# Fitting a helical minibinder to an actinomycete response regulator

How do you cover a surface that is largely nonpolar without stranding the polar groups scattered across it? The site on this response regulator from Actinomycetes combines loops rich in proline and methionine with exposed backbone and several charged side chains. Burying nonpolar surface is generally favorable, but polar groups that lose their water need new partners.

Target sequence: MSKAPTNASARVLVVGRSPGVLVDAVRILRGKGYSANATNQFDRVLDDYDATGIDILVFGGMVPADTKQHLREEIGRRNPHTTFLQGLAGIAGLIAAQVEEAATSSEPDHGRLAYDAAHRTVELTLNAPRHVSVHAWWVTSYTPPEPKSTSTEVLNARLDKGSHSVPVPERVPSEASFATVAVGPSVRVFTVGAMPKAITRMIPASPTDRRLPEVGHVTTHNDDR

Starting binder, 91 residues in three helices: SEEEEEEELKEEFSELFNELDQKFEELRKAEGDLEKMLKIIEEILSIIAKMIEVLQELVELNPDVEYELIDAQVLYVGVKKYYEEVKRKKE

The predicted pose of the binder on its target:
Amino acid sequence: MSKAPTNASARVLVVGRSPGVLVDAVRILRGKGYSANATNQFDRVLDDYDATGIDILVFGGMVPADTKQHLREEIGRRNPHTTFLQGLAGIAGLIAAQVEEAATSSEPDHGRLAYDAAHRTVELTLNAPRHVSVHAWWVTSYTPPEPKSTSTEVLNARLDKGSHSVPVPERVPSEASFATVAVGPSVRVFTVGAMPKAITRMIPASPTDRRLPEVGHVTTHNDDR
Amino acid sequence: SEEEEEEELKEEFSELFNELDQKFEELRKAEGDLEKMLKIIEEILSIIAKMIEVLQELVELNPDVEYELIDAQVLYVGVKKYYEEVKRKKE
Repeated sequence: MSKAPTNASARVLVVGRSPGVLVDAVRILRGKGYSANATNQFDRVLDDYDATGIDILVFGGMVPADTKQHLREEIGRRNPHTTFLQGLAGIAGLIAAQVEEAATSSEPDHGRLAYDAAHRTVELTLNAPRHVSVHAWWVTSYTPPEPKSTSTEVLNARLDKGSHSVPVPERVPSEASFATVAVGPSVRVFTVGAMPKAITRMIPASPTDRRLPEVGHVTTHNDDR
Repeated sequence: SEEEEEEELKEEFSELFNELDQKFEELRKAEGDLEKMLKIIEEILSIIAKMIEVLQELVELNPDVEYELIDAQVLYVGVKKYYEEVKRKKE
């Protein structure tokens, strides 16, 4: 049985495009004890939510840059302590881990935690017995407007004091994959393997109409239990 | 200045994002026409690659965009996997 998250009072807003990712992210975060909501109504954020009540705002995929800048400015003016995060890959579980990583106010003294890319291992040194959970996440496709992803549990065990090496399974791609490591209440997010470098072929930008495709409406509030 | 350079890169990124968004809409409307879809996805991949180049320059001026760079890189991978799915359906 896991403890409630270390900052269960943190008020989280996820602003993104993909309804499935948003709904799942809210479900996961609420299951961890956060006060979490999501919306894909970009022009309604300041009307639908009290900016002074947002501790963490996560931008999902396909949010226009002008929208992100506007929200950073307006919410930052009203609540200068708001943390803004860019969600990774449209993976709801990874977004939740990023929130947990950001919400941790002090690091428990659990020793060292690192990812060894050469050996594809999570390396931990524990200064006391701790419950450790390791998951891997990666995209499997992108069917607009919905990214598709999967995950695997790598470890879920209580580990003794000392050094541990947790291999990332071969089925986890060596490119564009992520690992989340929870040691007690502390969560860290790592990239697994190299990210793709930019393709060198250049295509000139062309201004066009910016109407976004219609997606299913998502706007949630704290009483949607 | 670095501030002027950063603003120019942000504007370039915004223009690329708008072009990408338009291409995703074109892709959605092309549903069912596998040949047309493949051509549009190739254009999308090229736009994302340019976005990644701009973000690589931006992160040198503003490290806070590192996760945006990673997200674009993962988007590239996801769209490329989708491209291969469409190719398989055409074959």

Structures and outcomes here are model predictions, so experiments may show something different. Each step mutates the template, meaning the best binder so far, and is compared with it.

## 1. Ile52Leu + Gln56Ile + Tyr67Met + Glu68Gln

Predicted affinity decreases. On binder helix 3, Glu68 forms salt bridges with the target's Lys68 and Arg72, which neutral glutamine cannot keep. Met67 no longer reaches target Gln98, and on helix 2, Leu52 lets go of target Ala198. The lost charge pairing is a plausible cause, though the mutations cannot be separated.

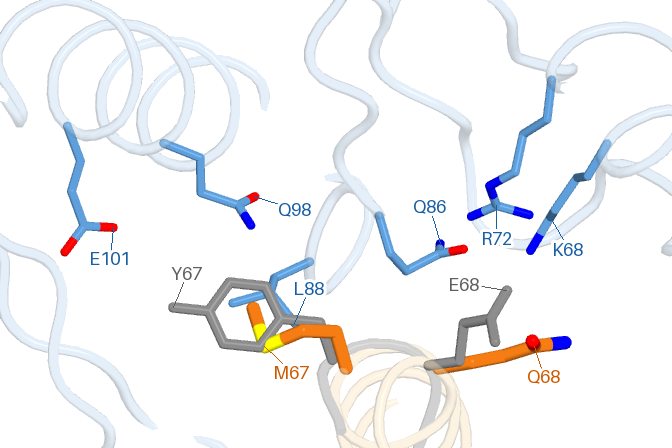
Tyr67Met + Glu68Gln near target Lys68, Arg72, Gln86 and Leu88, with old side chains gray, new ones orange and target residues blue. Each close-up shows one of several predicted models, with close polar atoms joined by dashes; a bond that most other predictions lack is treated as absent in the text.

## 2. Phe13Met + Gln56His + Val79Ile + Lys81Glu

The result is a large predicted loss. Reversing the charge at binder position 81 removes a hydrogen bond to the backbone of target Val139, probably because glutamate cannot donate one as lysine does. Met13 loses target Ala65, while Ile79 stays against target Tyr142. The whole binder also shifts.

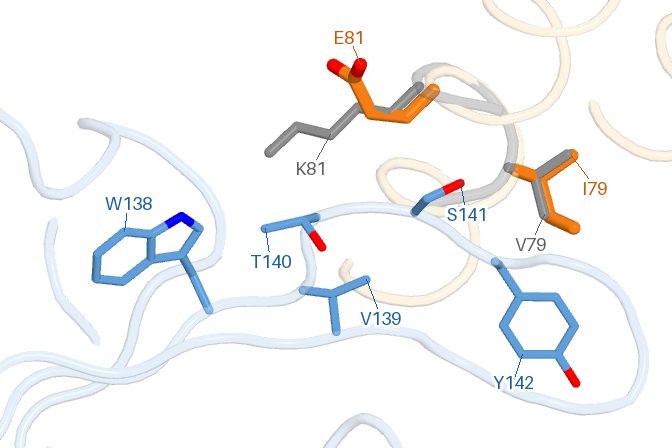
Lys81Glu + Val79Ile beside the target stretch from Trp138 to Tyr142.

## 3. Glu19Leu + Asp71Glu + Tyr76Lys + Val79Glu

This variant is expected to be a much weaker binder, and it cannot be placed reliably. In the template, Tyr76 and Val79 cover the target's Ile199 and Tyr142, so charges there may be costly to bury. Lengthening Asp71 could also disturb its hydrogen bond to the backbone of target Ala89.

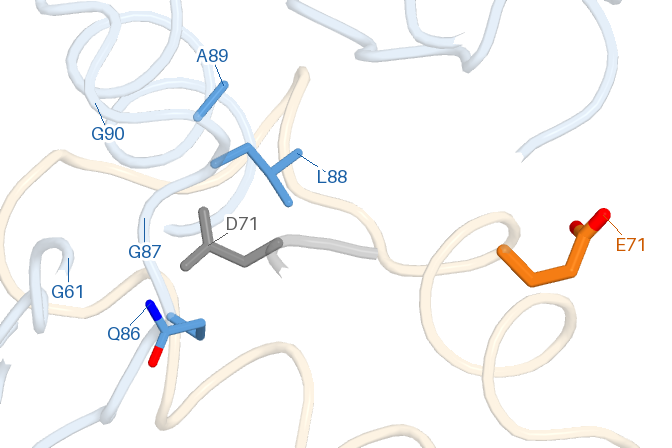
Asp71Glu laid onto the template's pose, near target Gly87, Leu88 and Ala89.

## 4. Gln56Asn + Glu68Tyr + Gln73Asn + Glu85Leu

Predicted affinity falls sharply, with no dependable binding geometry. Tyrosine removes the charge at binder position 68, and leucine cannot reproduce Glu85's hydrogen bond to target Ser141. Asn73 may be too short to reach the backbone of target Pro196 as Gln73 does.

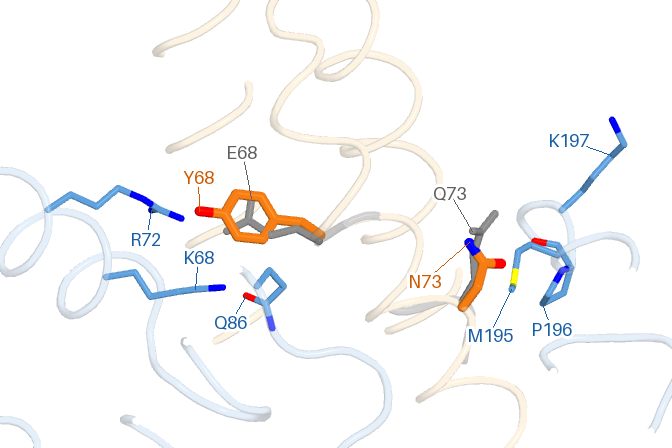
Glu68Tyr + Gln73Asn laid onto the template's pose, near target Lys68, Arg72, Met195 and Pro196.

## 5. Glu19Pro + Asp21Met + Tyr67Arg + Val79Ile

Predicted affinity is essentially unchanged, so the template stays. Binder Met21 trades a salt bridge with target Arg17 for broader packing that includes Met62 and Pro213. Binder Arg67 pairs with target Glu101, but Pro19 loses the hydrogen bond to target Ser206, and Glu68 separates from target Arg72. These changes may cancel out.

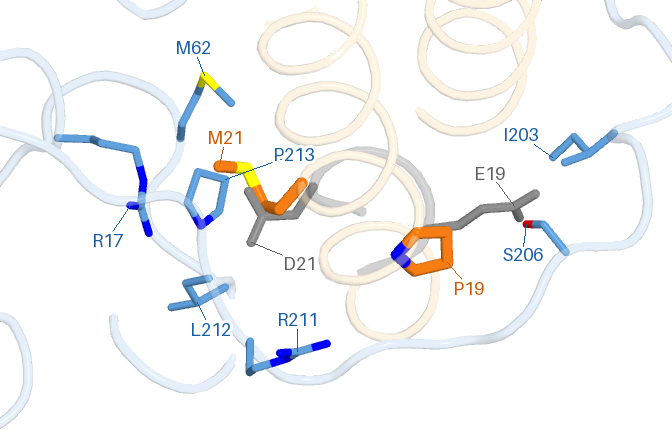
Asp21Met + Glu19Pro with target Arg17, Met62, Ser206, Leu212 and Pro213.

## 6. Arg28Met + Tyr67Asn + Leu75Met

The mutations bring a predicted gain. On binder helix 1, Arg28 only grazes target Pro213, whereas Met28 lies against Pro144 and Pro145, a reasonable match of nonpolar surfaces. Binder Asn67 retains contact with target Gln86 and Leu88 and adds a hydrogen bond to the Gln86 backbone. Met75 keeps leucine's contact with target Tyr142. The credit cannot be divided, and all three mutations enter the template.

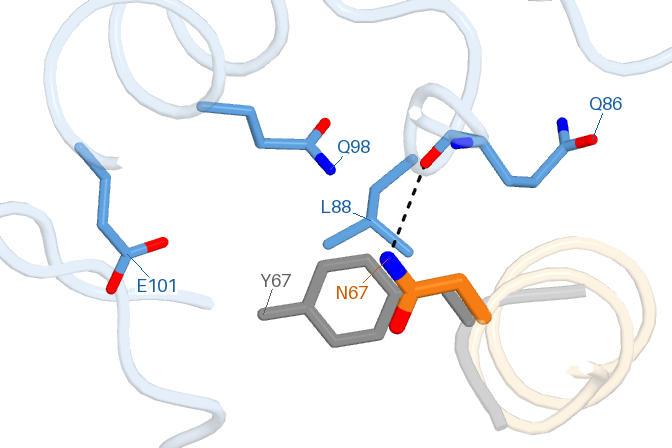
Tyr67Asn with target Gln86, Leu88, Gln98 and Glu101.

## 7. Glu12Ala + Phe24Tyr + Lys50Arg + Val79Leu

This combination is inferior by the score. Binder Phe24 spans the target's Met62, Tyr142 and Pro144, but tyrosine holds only Tyr142, perhaps because its hydroxyl fits poorly in this nonpolar patch. Leu79 still meets target Tyr142, and Arg50 gains contact with target Met202.

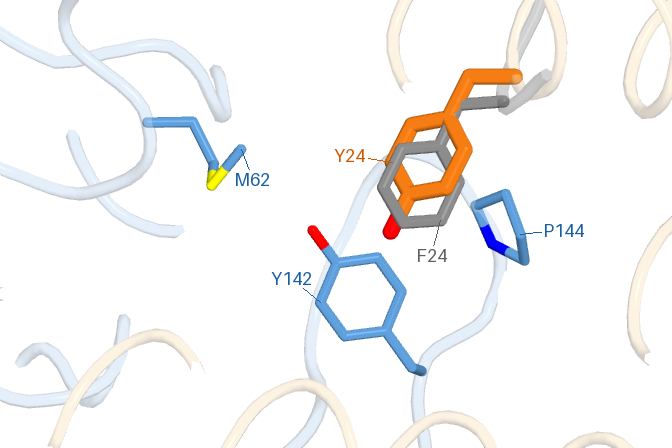
Phe24Tyr among target Met62, Tyr142 and Pro144.

## 8. Glu25Asp + Glu68Arg + Ile70His

A large predicted loss follows, and the binder's placement is uncertain. Binder Ile70 sits among the target's Leu88, Phe178 and Met195, an unlikely home for polar histidine. Arginine at binder position 68 would also turn attraction to the target's Lys68 into repulsion. Either could be responsible.

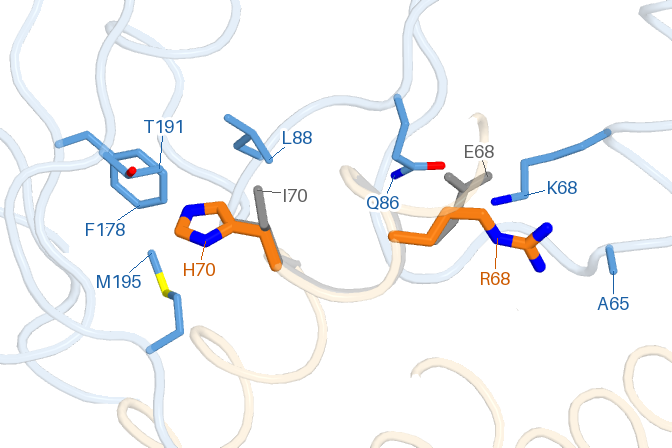
Ile70His + Glu68Arg laid onto the template's pose, near target Lys68, Leu88, Phe178 and Met195.

## 9. Phe17Leu + Glu43Gly + Val77His

Predicted affinity decreases steeply. Binder Phe17 covers target Met62, Val63 and Pro64, while the smaller leucine reaches only Pro64. His77 remains against target Ala176 and Pro196, but neighboring binder Gly78 loses its backbone hydrogen bond with target Tyr142. The bulkier ring may push helix 3 outward, and Gly43 may destabilize helix 2.

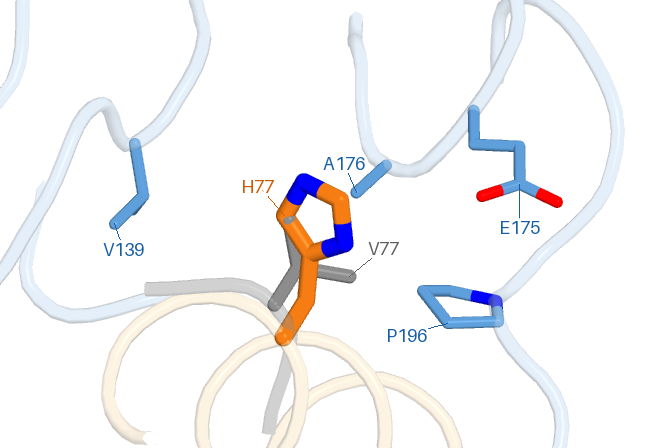
Val77His with target Val139, Glu175, Ala176 and Pro196.

## 10. Glu19Gly + Phe24Tyr + Val77Ile + Val79Thr

The outcome is a predicted loss. Binder Tyr24 again covers less than phenylalanine, this time missing target Tyr142. Polar Thr79 also draws away from that ring, while Ile77 preserves valine's contacts. Thinner packing around the target's Tyr142 is a reasonable explanation.

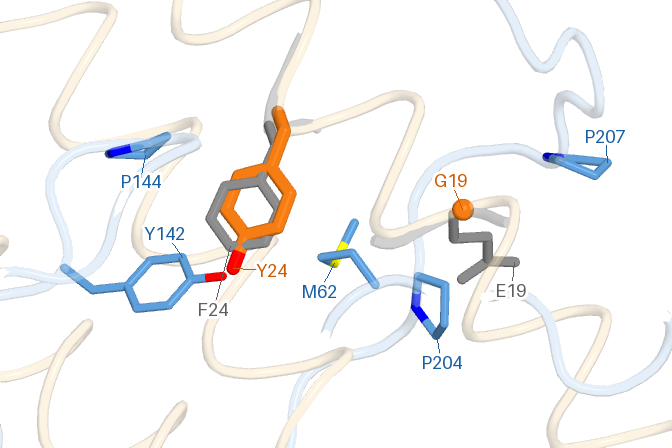
Phe24Tyr + Glu19Gly with target Met62, Tyr142, Pro144 and Pro207.

## 11. Ser1Gly + Asp21Glu + Gln22Ala + Lys80Arg

This design is expected to be a stronger binder. Binder Lys80 has no stable partner, but arginine, with its broad charged head, forms a salt bridge to target Glu175. Glu21 preserves the pairing with target Arg17, and Ala22 gives up only glancing contacts. Elsewhere, binder Met75 reaches target Met62, and Asp71 exchanges its hydrogen bond to target Ala89 for a backbone-to-backbone one with Leu88. The new salt bridge is a likely contributor, though it is not tested alone. All four mutations carry forward.

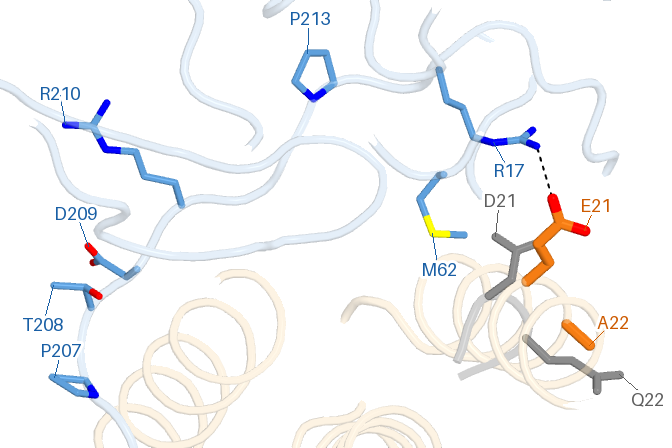
Asp21Glu + Gln22Ala near target Arg17, Thr208, Asp209 and Arg210.

## 12. Met28Val + Leu34Phe + Arg80Glu + Glu84Lys

Predicted affinity drops. Binder Glu80 has the same charge as target Glu175, and the salt bridge disappears. The shorter Val28 leaves target Pro144 for Pro213. Binder positions 34 and 84 make no lasting target contact before or after, which points toward the other two mutations.

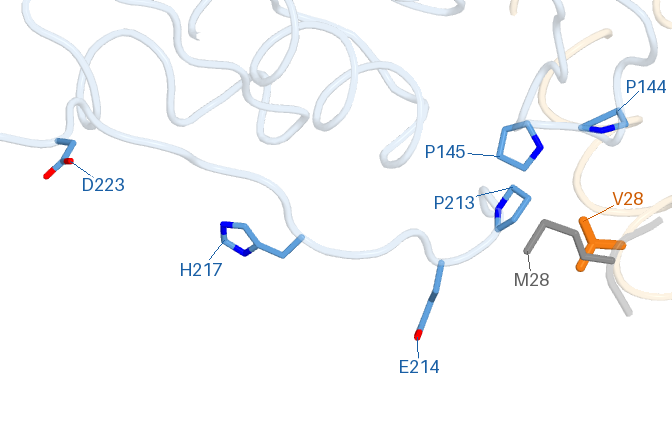
Met28Val with target Pro144, Pro145 and Pro213.

## 13. Lys29His + Ile52Phe + Glu53Trp + Lys87Trp

The variant is far inferior by the score. On binder helix 2, Phe52 keeps target Ile199 and adds Lys197, while Trp53 meets target Arg201. His29 and Trp87 stay clear of the target. The contacts do not explain this result.

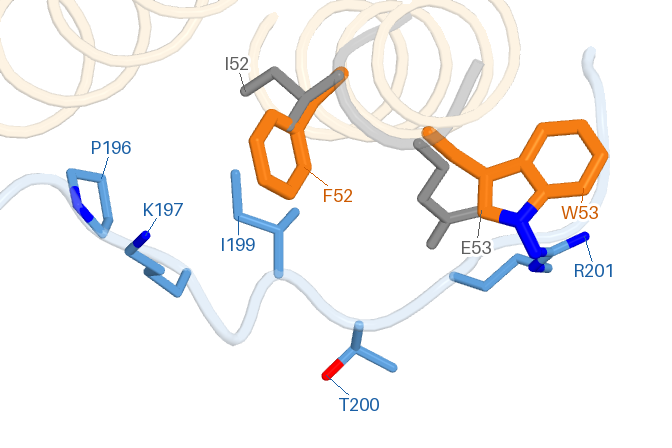
Glu53Trp + Ile52Phe near target Lys197, Ile199 and Arg201.

## 14. Glu21Ala + Arg80Leu + Arg88Asn

Here the predicted loss is large. The binder gives up its salt bridges to target Arg17 and Glu175, and Ala21 touches target Leu212 instead. Asp71 also loses its backbone bond with target Leu88. Unlike methionine in step 5, alanine may offer too little surface to compensate for a lost charge pair.

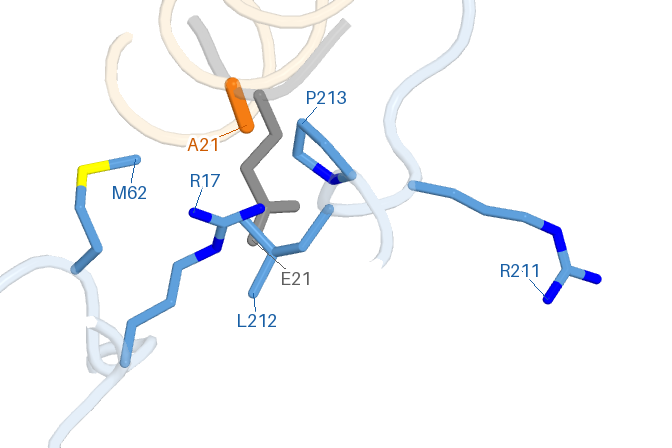
Glu21Ala with target Arg17, Met62 and Leu212.

## 15. Gly1Ser + Phe13Leu + Phe17Met + Glu25Val

A weaker binder is expected. Binder Met17 holds target Met62 and Val63 but misses Pro64, suggesting that a flexible chain covers this loop less well than a flat ring. Val25 gains contact with target Leu212 and Pro213, while binder Ala49 loses target Ile199 and Asp71 returns to target Ala89.

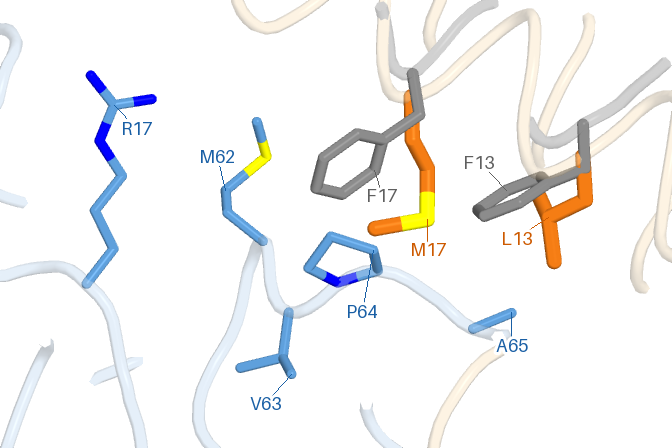
Phe17Met + Phe13Leu beside target Met62, Val63, Pro64 and Ala65.

## 16. Met28His + Ala49Ile + Gln73Met + Arg80Phe

Predicted affinity decreases greatly. Binder Met73 still lies against target Met195 and Pro196, but lacks the amide that bonds to the Pro196 backbone. Phe80 exchanges the salt bridge for contact with target Met202, and His28 leaves target Pro144. Ile49 keeps target Ile199, although its added bulk may contribute to a shift of the whole binder.

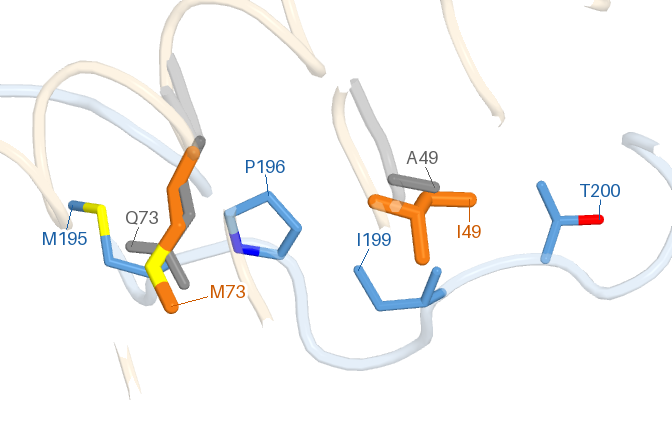
Gln73Met + Ala49Ile with target Met195, Pro196 and Ile199.

## 17. Glu31Leu + Ile70Leu + Val77Thr + Arg80Ile

This set gives a large predicted loss and no trustworthy pose. Binder Ile80 cannot form a salt bridge with target Glu175, and Thr77 would put a hydroxyl near target Ala176 and Pro196. Leu70 stays nonpolar but branches differently, which could matter against target Phe178.

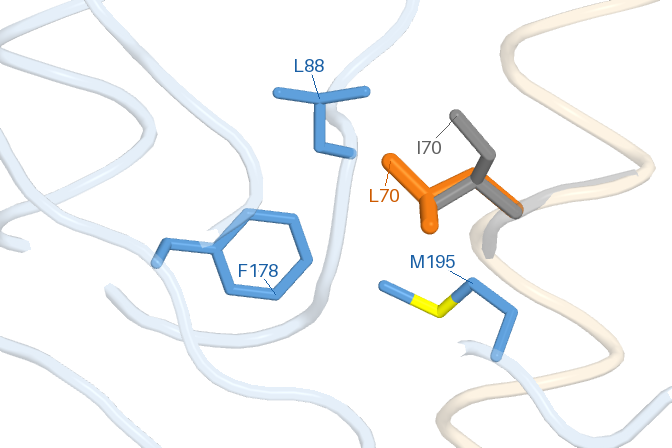
Ile70Leu laid onto the template's pose, with target Leu88, Phe178 and Met195.

## 18. Phe17Gly + Gln73Met + Tyr83Phe

The design is expected to bind much more weakly. Glycine removes binder position 17's packing on target Met62 through Pro64 and may loosen helix 1. Met73 again lacks the hydrogen bond to target Pro196, and Phe83 loses target Pro204. Binder Asn67 and Asp71 also lose their bonds to the backbone of target Gln86 and Leu88.

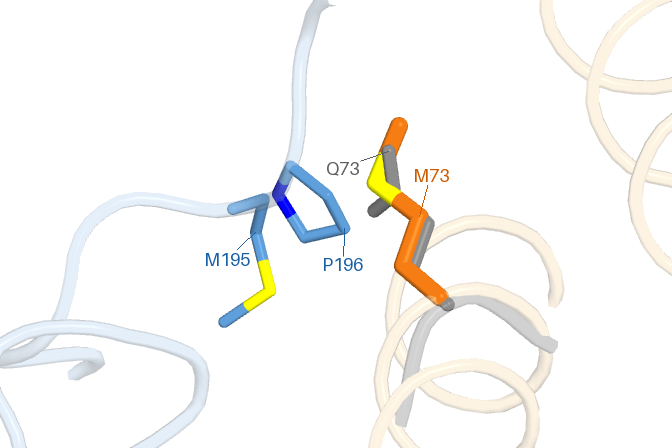
Gln73Met against target Met195 and Pro196.

## What this target wants

The best design comes from step 11 and carries Ser1Gly + Asp21Glu + Gln22Ala + Arg28Met + Tyr67Asn + Leu75Met + Lys80Arg. It is far superior to the start by the score, with a confidently modelled interface.

Final sequence: GEEEEEEELKEEFSELFNELEAKFEELMKAEGDLEKMLKIIEEILSIIAKMIEVLQELVELNPDVENELIDAQVMYVGVRKYYEEVKRKKE

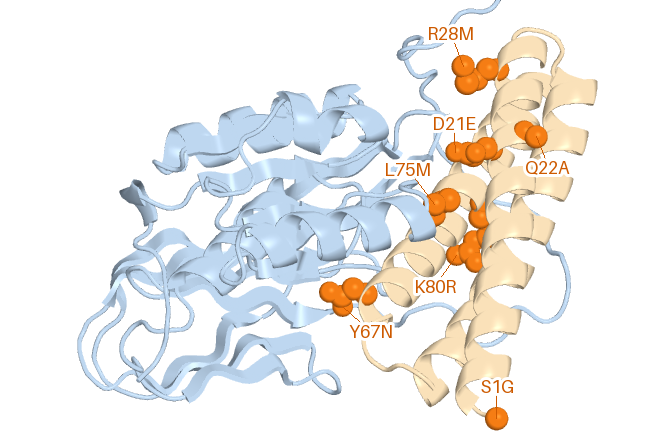
The final complex, with the target pale blue, the binder pale orange and side chains that differ from the start as orange spheres.

Because mutations come in groups, preferences at single positions are inferences. On binder helix 1, the predictions favor phenylalanine at 17 and 24 and methionine at 28, covering the target's loops around Met62 and Pro144. On helix 3, they favor nonpolar Ile70 and Val74 against target Phe178 and Met195, compact Val77 beside target Ala176, and Met75 and Val79 on target Tyr142. Binder Ala49, Ile52 and Tyr76 cover target Ile199.

Around this packing, the favored binder has matched polar groups. Its Asn67, Gln73 and Lys81 bond to target backbone, as do the main chains of Asp71 and Gly78. Its Glu21, Glu68 and Arg80 pair with the target's Arg17, Lys68 and Glu175, respectively, and Glu85 bonds to target Ser141.

The predictions argue against shrinking binder Phe17, adding a hydroxyl to Phe24, putting polar side chains at 70, 77 or 79, and removing the amide at 73 or the charges at 68 and 80. Extra aromatic bulk on helix 2 shows no predicted benefit, even where it adds contacts.